# An antibody Fv against a clostridial WXG100 protein

## The target and its site

The target was a WXG100 family type VII secretion target from Clostridia, possibly one domain of a longer protein. The site lay on its helices and combined glutamines, positively charged side chains and nonpolar patches. Every structure here was predicted, and every binding outcome was inferred from those structures without measurement.

Target sequence: MAIKSSPEVVRDMKSTIQKTVTSIQGIQQNVKGAMRSGASWNDAHGMQYQALMKRIAQLTQSPMATLIAAGPKLERLATALDRYGKVKF

Starting Fv: VH: QVQLRESGPGLVKPSQTLSLTCTVSGDSVTSPRYLWNWIRQRPGRGLEWIGYIFHNGFAVYNPSLRSRIAISLETAKNQLSLRLSSVSAADTAIYYCARERFVRIGGGRYDYIDFWGQGTLVTVSS VL: DIQMTQSPSSLSASVGDRVTITCRASHNVMSYLNWYQQKPGKAPKLLIYAASRLHSGVPSRFSGSGSRTDFTLTISSLQPEDFAAYYCQQSFPLTDTFGQGTRLEIK

Predicted starting complex, target first:
Amino acid sequence: MAIKSSPEVVRDMKSTIQKTVTSIQGIQQNVKGAMRSGASWNDAHGMQYQALMKRIAQLTQSPMATLIAAGPKLERLATALDRYGKVKF
Amino acid sequence: QVQLRESGPGLVKPSQTLSLTCTVSGDSVTSPRYLWNWIRQRPGRGLEWIGYIFHNGFAVYNPSLRSRIAISLETAKNQLSLRLSSVSAADTAIYYCARERFVRIGGGRYDYIDFWGQGTLVTVSS
Amino acid sequence: DIQMTQSPSSLSASVGDRVTITCRASHNVMSYLNWYQQKPGKAPKLLIYAASRLHSGVPSRFSGSGSRTDFTLTISSLQPEDFAAYYCQQSFPLTDTFGQGTRLEIK
């Protein structure tokens, strides 16, 4: 298996982060919908479900902001490394 | 028919906490169908979302203001509130409360603000 | 944070003109994009939701199109009452962001 160069490694990480952002966005959208549409399930289990949805929404907010900000930074790094990609290491 | 009415002091001194109340009639603030928003507009500027609150008390805030915002429900009075701490002249604005709802289209849930209060001007000045 | 950039910031047009206003998101917002109209001294009103769906009571000369990151509001034949500010708003997935607005003035 060939070792990827520094620009390719950085862009692979950017791609992975973009896929992760998409997955978390899907979770957040579903959780938003669940908190809004769960009124008819108001027994003890329904309340436990709502509490879990609230906690998931809380926990995903800060990591999402960080992941979204990382993509452009990784692209700028990869672009810089393209300019130096002929240096032998 | 839903009506939203913002109320609070029109003048707040710098470094103090701005406190506003939105009284909701025609709907319950505990209805899971709706999100209750605060939005502001500085003089001559565009709309800026502050945050919203779910019926269950979970609030989501504009990240740029998050450290200074608190939104809460007062369910006994069918109200929502906004507190914005450490205010400055930059916080002078018309403050709106607004109802957000959703519709299902196919498999998606699409949110939008369908009703706005008239707004209340808050001036931050010595 | 998702940024919403509207173009143009302002424009002047004549009654009867076709007017287009664009909104670009910094990240994919799918079709979770709304348009609002605000007349001077008034609260905003919803025009379009889900990128392209006309809100009840909105004249058919208004239309919306686009998805993902690029969105357009079109007024097919400008009327005097359309003199207003226009805002796009994204609501995906949890936080909301308004565009900076477009002021439409009638010549």
């Amino acid at each position: 298996m060939a070792i990827k160069s520094s620009p390719e490694v950085v862009r692979d990480m950017k791609s992975t982060i973009q896929k992760t952002v998409t997955s978390i966005q899907g979770i957040q959208q579903n959780v938003k919908g669940a908190m809004r549409s769960g009124a008819s399930w108001n027994d003890a289990h329904g309340m436990q479900y709502q509490a879990l949805m609230k906690r998931i929404a809380q926990l995903t907010q800060s990591p999402m902001a960080t992941l979204i900000a990382a993509g452009p930074k990784l692209e700028r790094l990869a672009t810089a490394l393209d300019r130096y990609g002929k240096v032998k290491f | 028919q839903v009506q939203l009415r913002e109320s609070g002091p029109g003048l707040v001194k710098p470094s103090q906490t701005l406190s506003l109340t939105c009284t909701v009639s025609g709907d319950s603030v505990t209805s899971p169908r709706y999100l209750w928003n605060w939005i502001r507009q500085r003089p001559g500027r565009g709309l800026e979302w502050i945050g919203y609150i779910f019926h269950n008390g979970f609030a989501v805030y504009n990240p740029s203001l998050r450290s200074r915002i608190a939104i809460s429900l007062e369910t006994a009075k069918n109200q929502l509130s906004l507190r914005l701490s450490s205010v400055s002249a930059a916080d002078t604005a018309i403050y709106y409360c607004a109802r957000e709802r959703f519709v299902r289209i196919g498999g998606g849930r699409y949110d939008y603000i369908d009703f706005w209060g008239q707004g209340t001007l808050v001036t931050v000045s010595s | 944070d998702i940024q919403m950039t509207q173009s143009p910031s302002s424009l002047s047009a004549s009654v009867g003109d076709r007017v287009t206003i664009t909104c670009r998101a910094s990240h994919n917002v799918m079709s979770y994009l709304n348009w609002y109209q605000q007349k001077p001294g008034k609260a905003p009103k919803l025009l379009i939701y889900a990128a392209s769906r006309l809100h009840s009571g909105v004249p058919s000369r208004f239309s919306g199109s686009g998805s993902r990151t690029d969105f357009t509001l079109t007024i097919s034949s400008l009327q005097p009452e359309d003199f207003a500010a226009y805002y796009c708003q994204q609501s995906f997935p949890l936080t909301d962001t308004f565009g900076q607005g477009t002021r439409l003035e009638i010549k």

Binder residues are marked HC (heavy chain) or LC (light chain) and numbered sequentially along each chain. Unmarked residues belong to the target.

In the starting model, CDR-H3 presented HC E100 and HC D111 to the basic pair K32 and R36. The rings of HC F54 and HC F58 lay against M35, while CDR-L3 covered Q25, Q28 and Q29.

## The glutamine patch and its surroundings

The first variant, LC P93Y, came out far behind the starting design in the prediction. The proline had rested against Q25, Q28 and Q29, whereas the tyrosine variant could not be placed reliably on the target. A large, rigid ring may have been hard to accommodate there.

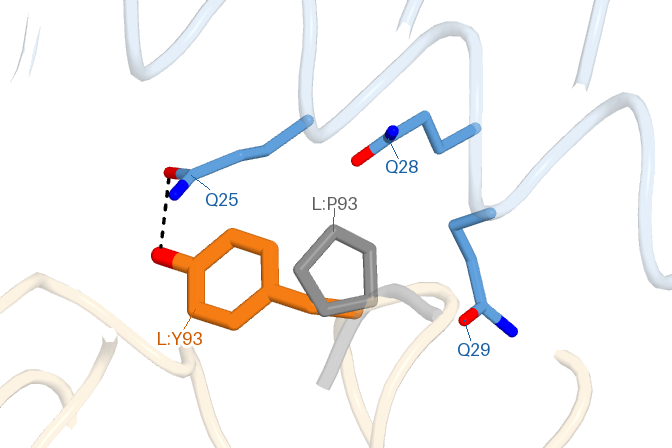
LC P93Y beside target Q25, Q28 and Q29, with the old side chain gray, the new one orange and target residues blue. Here and below, any dashes link polar atoms that lie close in one sampled model; some don't hold up in repeat predictions, and the text doesn't count them.

With HC V60Y, computed binding also went down sharply. This CDR-H2 valine had only grazed Q61, and the change left the binding position uncertain. Light contact evidently did not guarantee room for a larger residue.

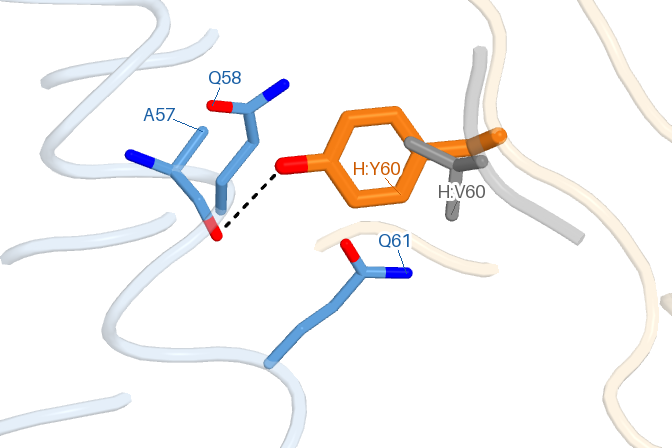
HC V60Y near target A57, Q58 and Q61.

HC R104Y, in CDR-H3, left the prediction about level. Neither side chain held a steady contact with the target. Elsewhere, HC R109 hydrogen-bonded to the backbone of Q29 and packed against the like-charged K32, while LC Y32 left Q29, with no evident net effect.

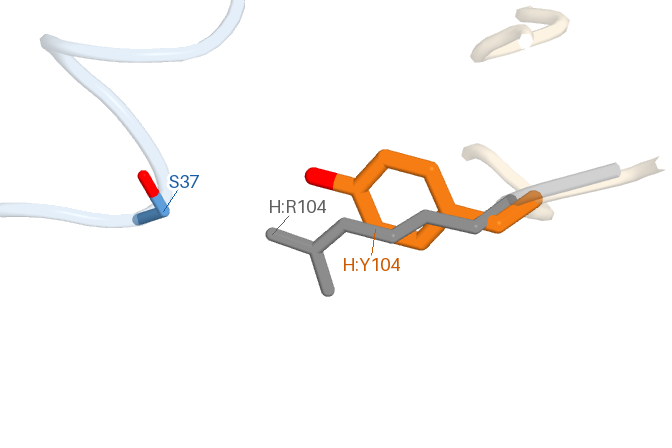
HC R104Y near target S37.

The HC F54W variant was a poorer predicted binder. Tryptophan covered K32, M35 and R36 as phenylalanine had, but HC L35 lost R36 and HC E100 lost its salt bridge to K32, although the backbone of LC P93 gained a hydrogen bond to that lysine. The larger ring may have fitted this central position less well.

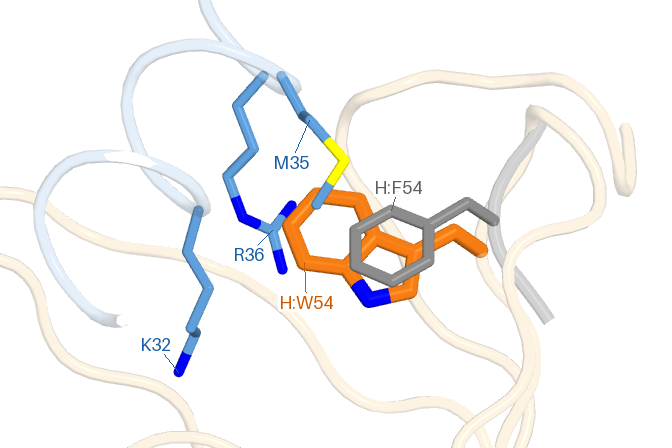
HC F54W with target K32, M35 and R36.

After LC Y32W, in CDR-L1, computed binding held steady. Both rings lay against Q29, suggesting that either aromatic face would serve.

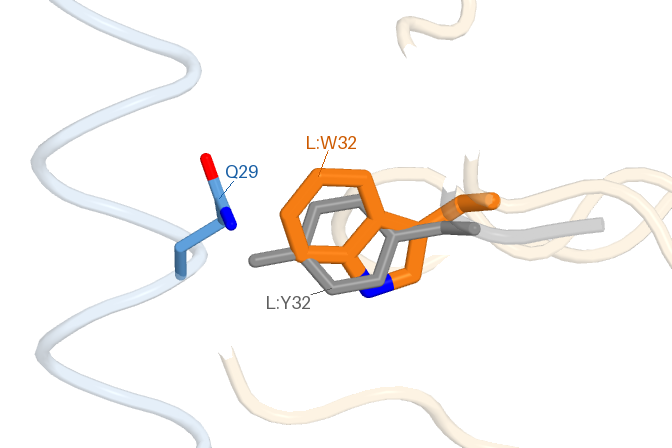
LC Y32W beside target Q29.

## The charged centre and its flanks

Changing HC E100N and LC F92L together made the modelled interaction much weaker. The glutamate had formed a salt bridge with K32 and a backbone hydrogen bond to R36, and the phenylalanine had covered Q25 and Q29. The variant lacked both the charge and the ring and had no dependable pose, but the two effects could not be separated.

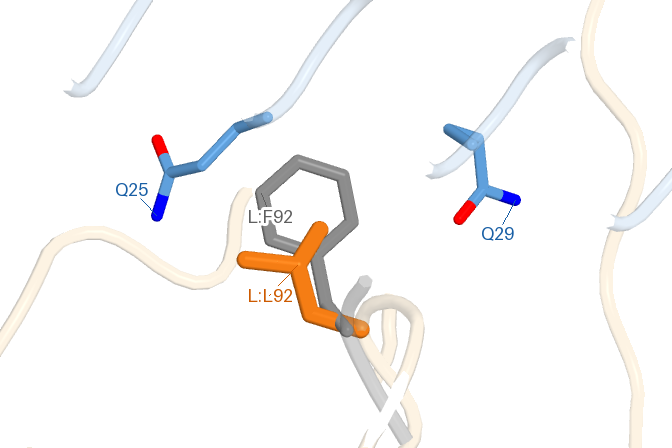
LC F92L near target Q25 and Q29, with the variant laid onto the earlier design's pose.

HC R109T came out roughly even with the starting design in the prediction. The arginine had lain against G33 and made a backbone hydrogen bond to Q29. Threonine merely brushed Q29 and R36, but LC Y32 gained a hydrogen bond to Q29, perhaps compensating.

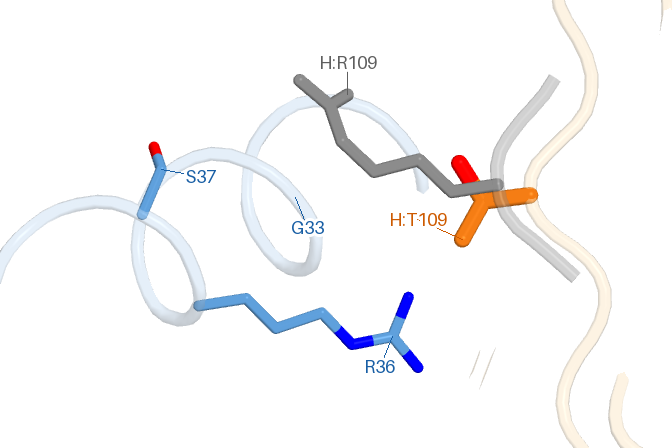
HC R109T near target G33, R36 and S37.

Computed binding fell steeply when HC F102K was combined with HC D111L. The phenylalanine had packed against R36, and the aspartate had paired with both K32 and R36. No convincing arrangement emerged for the variant. Adding a positive charge while removing a negative one probably suited this basic patch badly, though neither change was isolated.

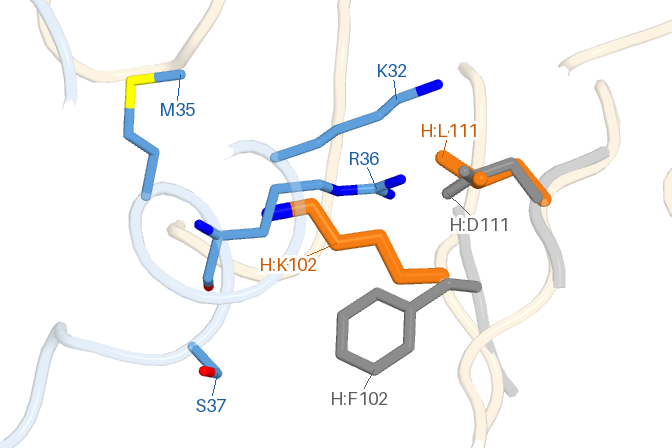
HC D111L and HC F102K near target K32, M35, R36 and S37, with the variant laid onto the earlier design's pose.

HC N56F, in CDR-H2, gave a weaker modelled interaction. The asparagine had sat within slight reach of M35, Q50 and K54, and with phenylalanine the pose became uncertain. A bulky nonpolar ring may have been a poor match for this largely polar edge.

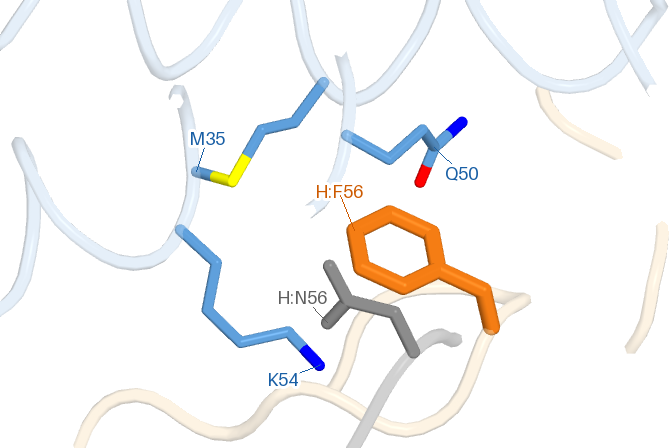
HC N56F near target M35, Q50 and K54.

Reversing a charge with HC R104D made little difference to computed binding. Aspartate, like arginine and tyrosine, found no lasting partner on the target, although LC Y32 gained a hydrogen bond to Q29. The position seemed to contribute little to recognition.

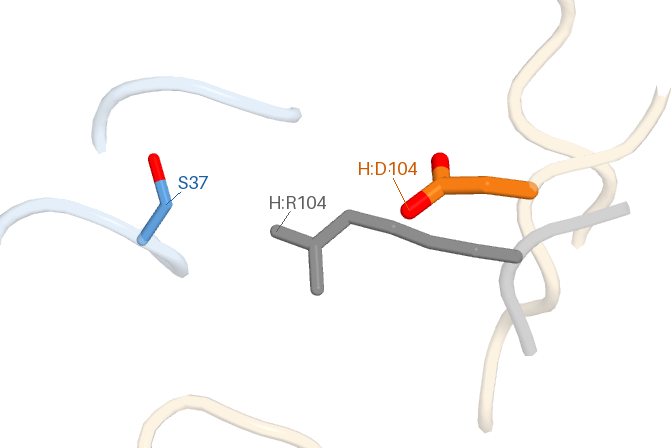
HC R104D near target S37.

The HC D111Q variant was about as good a predicted binder as the starting design. A hydrogen bond to K32 replaced the salt bridges to K32 and R36, and the backbone of LC P93 also bonded to K32. HC E100 lost its salt bridge, and HC L35 and HC F54 came away from R36. Neutral polar partners could apparently satisfy the lysine. Since some of these losses had also followed HC F54W, they were unlikely to explain that result alone.

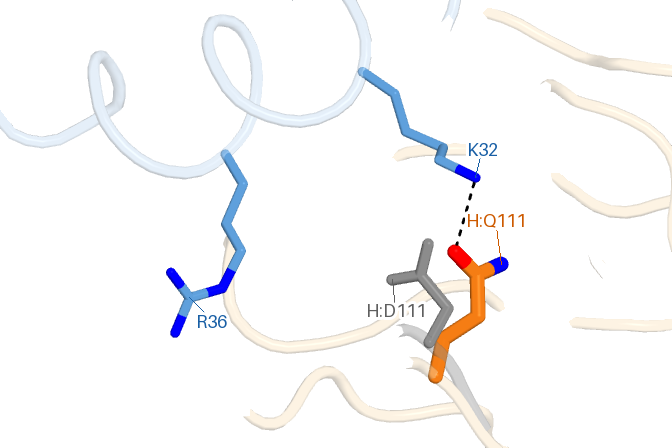
HC D111Q with target K32 and R36.

HC E100K with LC F92I came out behind in the prediction. A positive charge replaced the acid that had faced K32, the ring over Q25 and Q29 was removed, and the model settled on no reliable pose. Charge repulsion and lost packing were both plausible causes. None of the changes so far was kept.

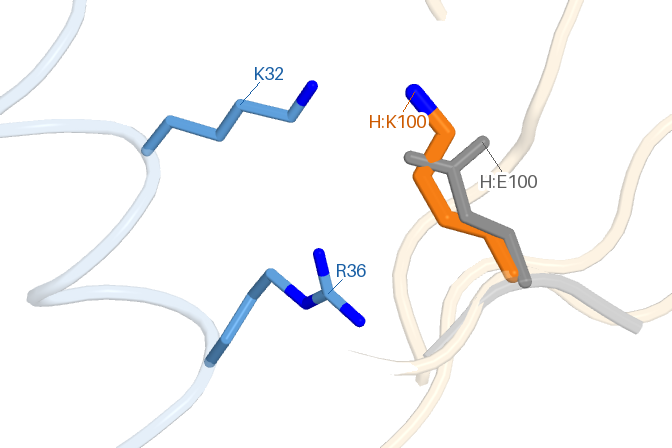
HC E100K near target K32 and R36, with the variant laid onto the earlier design's pose.

## The CDR-L3 and CDR-H2 surfaces

With LC P93Q, the modelled interaction got stronger, and this variant became the best design so far. The glutamine gave up the proline's contacts with Q25, Q28 and Q29 and lay against I68, as did the framework residue LC I2. LC F92 gained packing on V21 and a backbone hydrogen bond to Q25. A slender, flexible side chain may have let the loop reach these nonpolar residues in a way that neither proline nor tyrosine allowed.

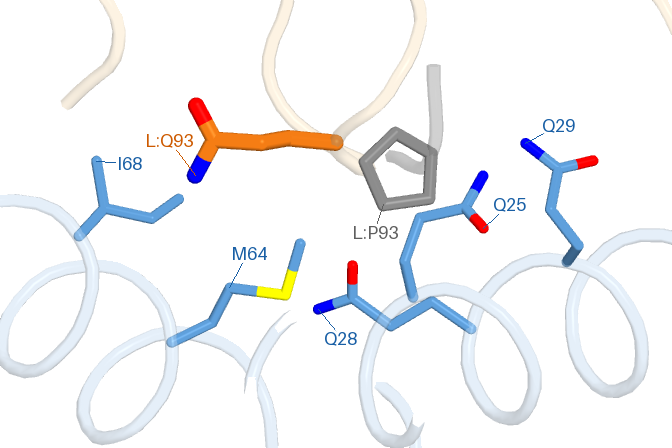
LC P93Q with target Q25, Q28, Q29, M64 and I68.

Adding HC N56D and HC F102Y to that design produced a better predicted binder, and both were carried forward. Aspartate turned a marginal contact into a salt bridge with K54, while tyrosine preserved the ring's packing on R36. HC Y52 came against K32, and HC P32 left R36. The new charge pair offered an attractive explanation, but neither change was tested alone.

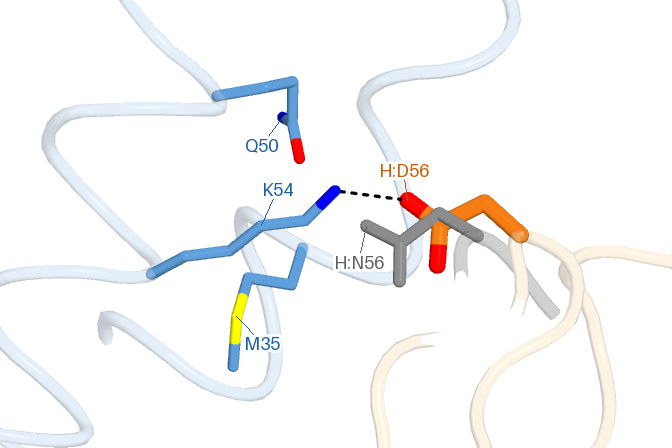
HC N56D near target M35, Q50 and K54.

LC D96F came out ahead of the best design so far in the prediction and was retained too. The aspartate had made no steady target contact, and phenylalanine only skimmed K32. HC Y52 gained a hydrogen bond to K32, LC Y32 shifted from Q29 to Q25, and HC P32 lost A39. The benefit may have been indirect, arising from the ring's effect on the neighbours of K32.

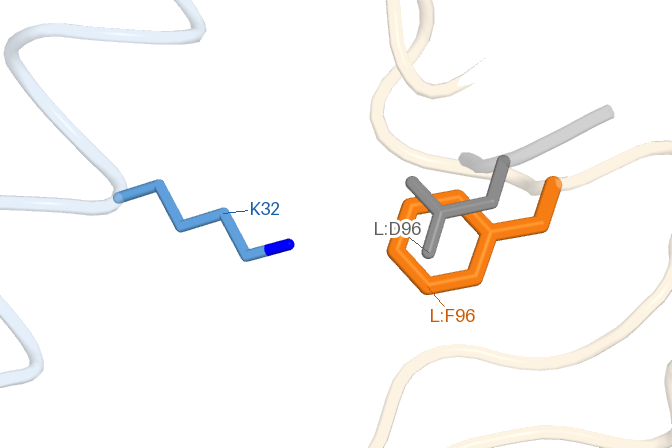
LC D96F near target K32.

Next door, LC T95F lowered computed binding relative to the best design so far and was dropped. The threonine's faint contact with Q61 disappeared, and phenylalanine found no replacement. So small a loss did not readily explain the result.

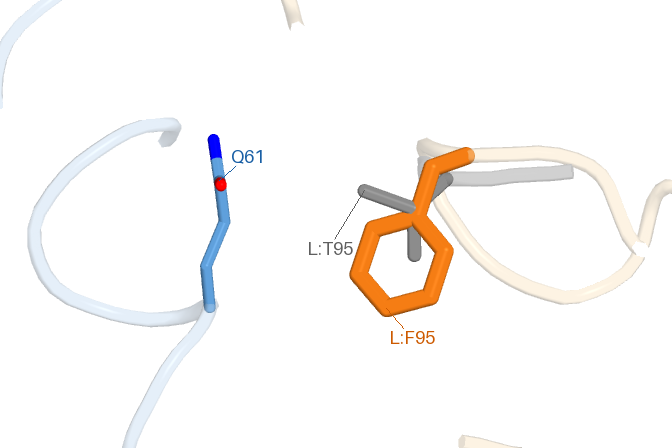
LC T95F near target Q61.

The pair HC F54L and LC Y32I also fell behind that design in the prediction. Leucine kept M35 but lost K32 and R36, and isoleucine scarcely reached Q25, where tyrosine had packed. HC F58 gained A57, but HC H55 lost packing on A39 and HC D111 on K32, while HC R109 left G33 and approached the like-charged R36. The aliphatic side chains seemed to cover less than the rings had, although the decline could not be assigned to either one.

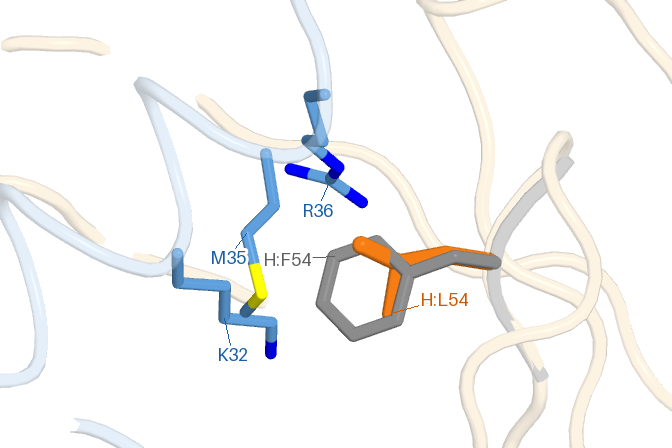
HC F54L with target K32, M35 and R36.

## The whole interface

The best design overall carried LC P93Q, HC N56D, HC F102Y and LC D96F. It was a far better predicted binder than the starting Fv, and its interface was modelled with confidence.

Final Fv: VH: QVQLRESGPGLVKPSQTLSLTCTVSGDSVTSPRYLWNWIRQRPGRGLEWIGYIFHDGFAVYNPSLRSRIAISLETAKNQLSLRLSSVSAADTAIYYCARERYVRIGGGRYDYIDFWGQGTLVTVSS VL: DIQMTQSPSSLSASVGDRVTITCRASHNVMSYLNWYQQKPGKAPKLLIYAASRLHSGVPSRFSGSGSRTDFTLTISSLQPEDFAAYYCQQSFQLTFTFGQGTRLEIK

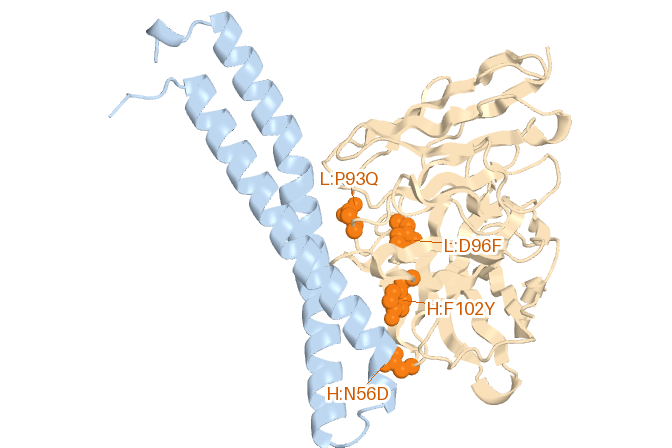
The final complex, with the target pale blue, the binder pale orange and side chains that differ from the start shown as orange spheres.

The predictions favored a binder that surrounded K32 and R36 with acids and aromatic rings. HC E100 and HC D111 supplied the charges, although glutamine was tolerated in place of the latter, and HC Y52, HC F54 and HC Y102 supplied the rings. Phenylalanine was the best residue tried at HC 54. Toward K54, the favored design placed a small acid at HC 56 beside the packing of HC F58.

On the light chain, the models favored glutamine at LC 93 against I68 and phenylalanine at LC 96 near K32. They retained aromatic rings at LC 32 and LC 92 over Q25, with the latter also covering V21 and M64. HC 104 and HC 109 tolerated the changes tried.

The predictions argued against aromatic replacements at HC 56, HC 60, LC 93 and LC 95, and against a larger ring at HC 54. They also disfavored new positive charges facing K32 and R36 and the loss of interface rings, though that evidence came only from paired changes.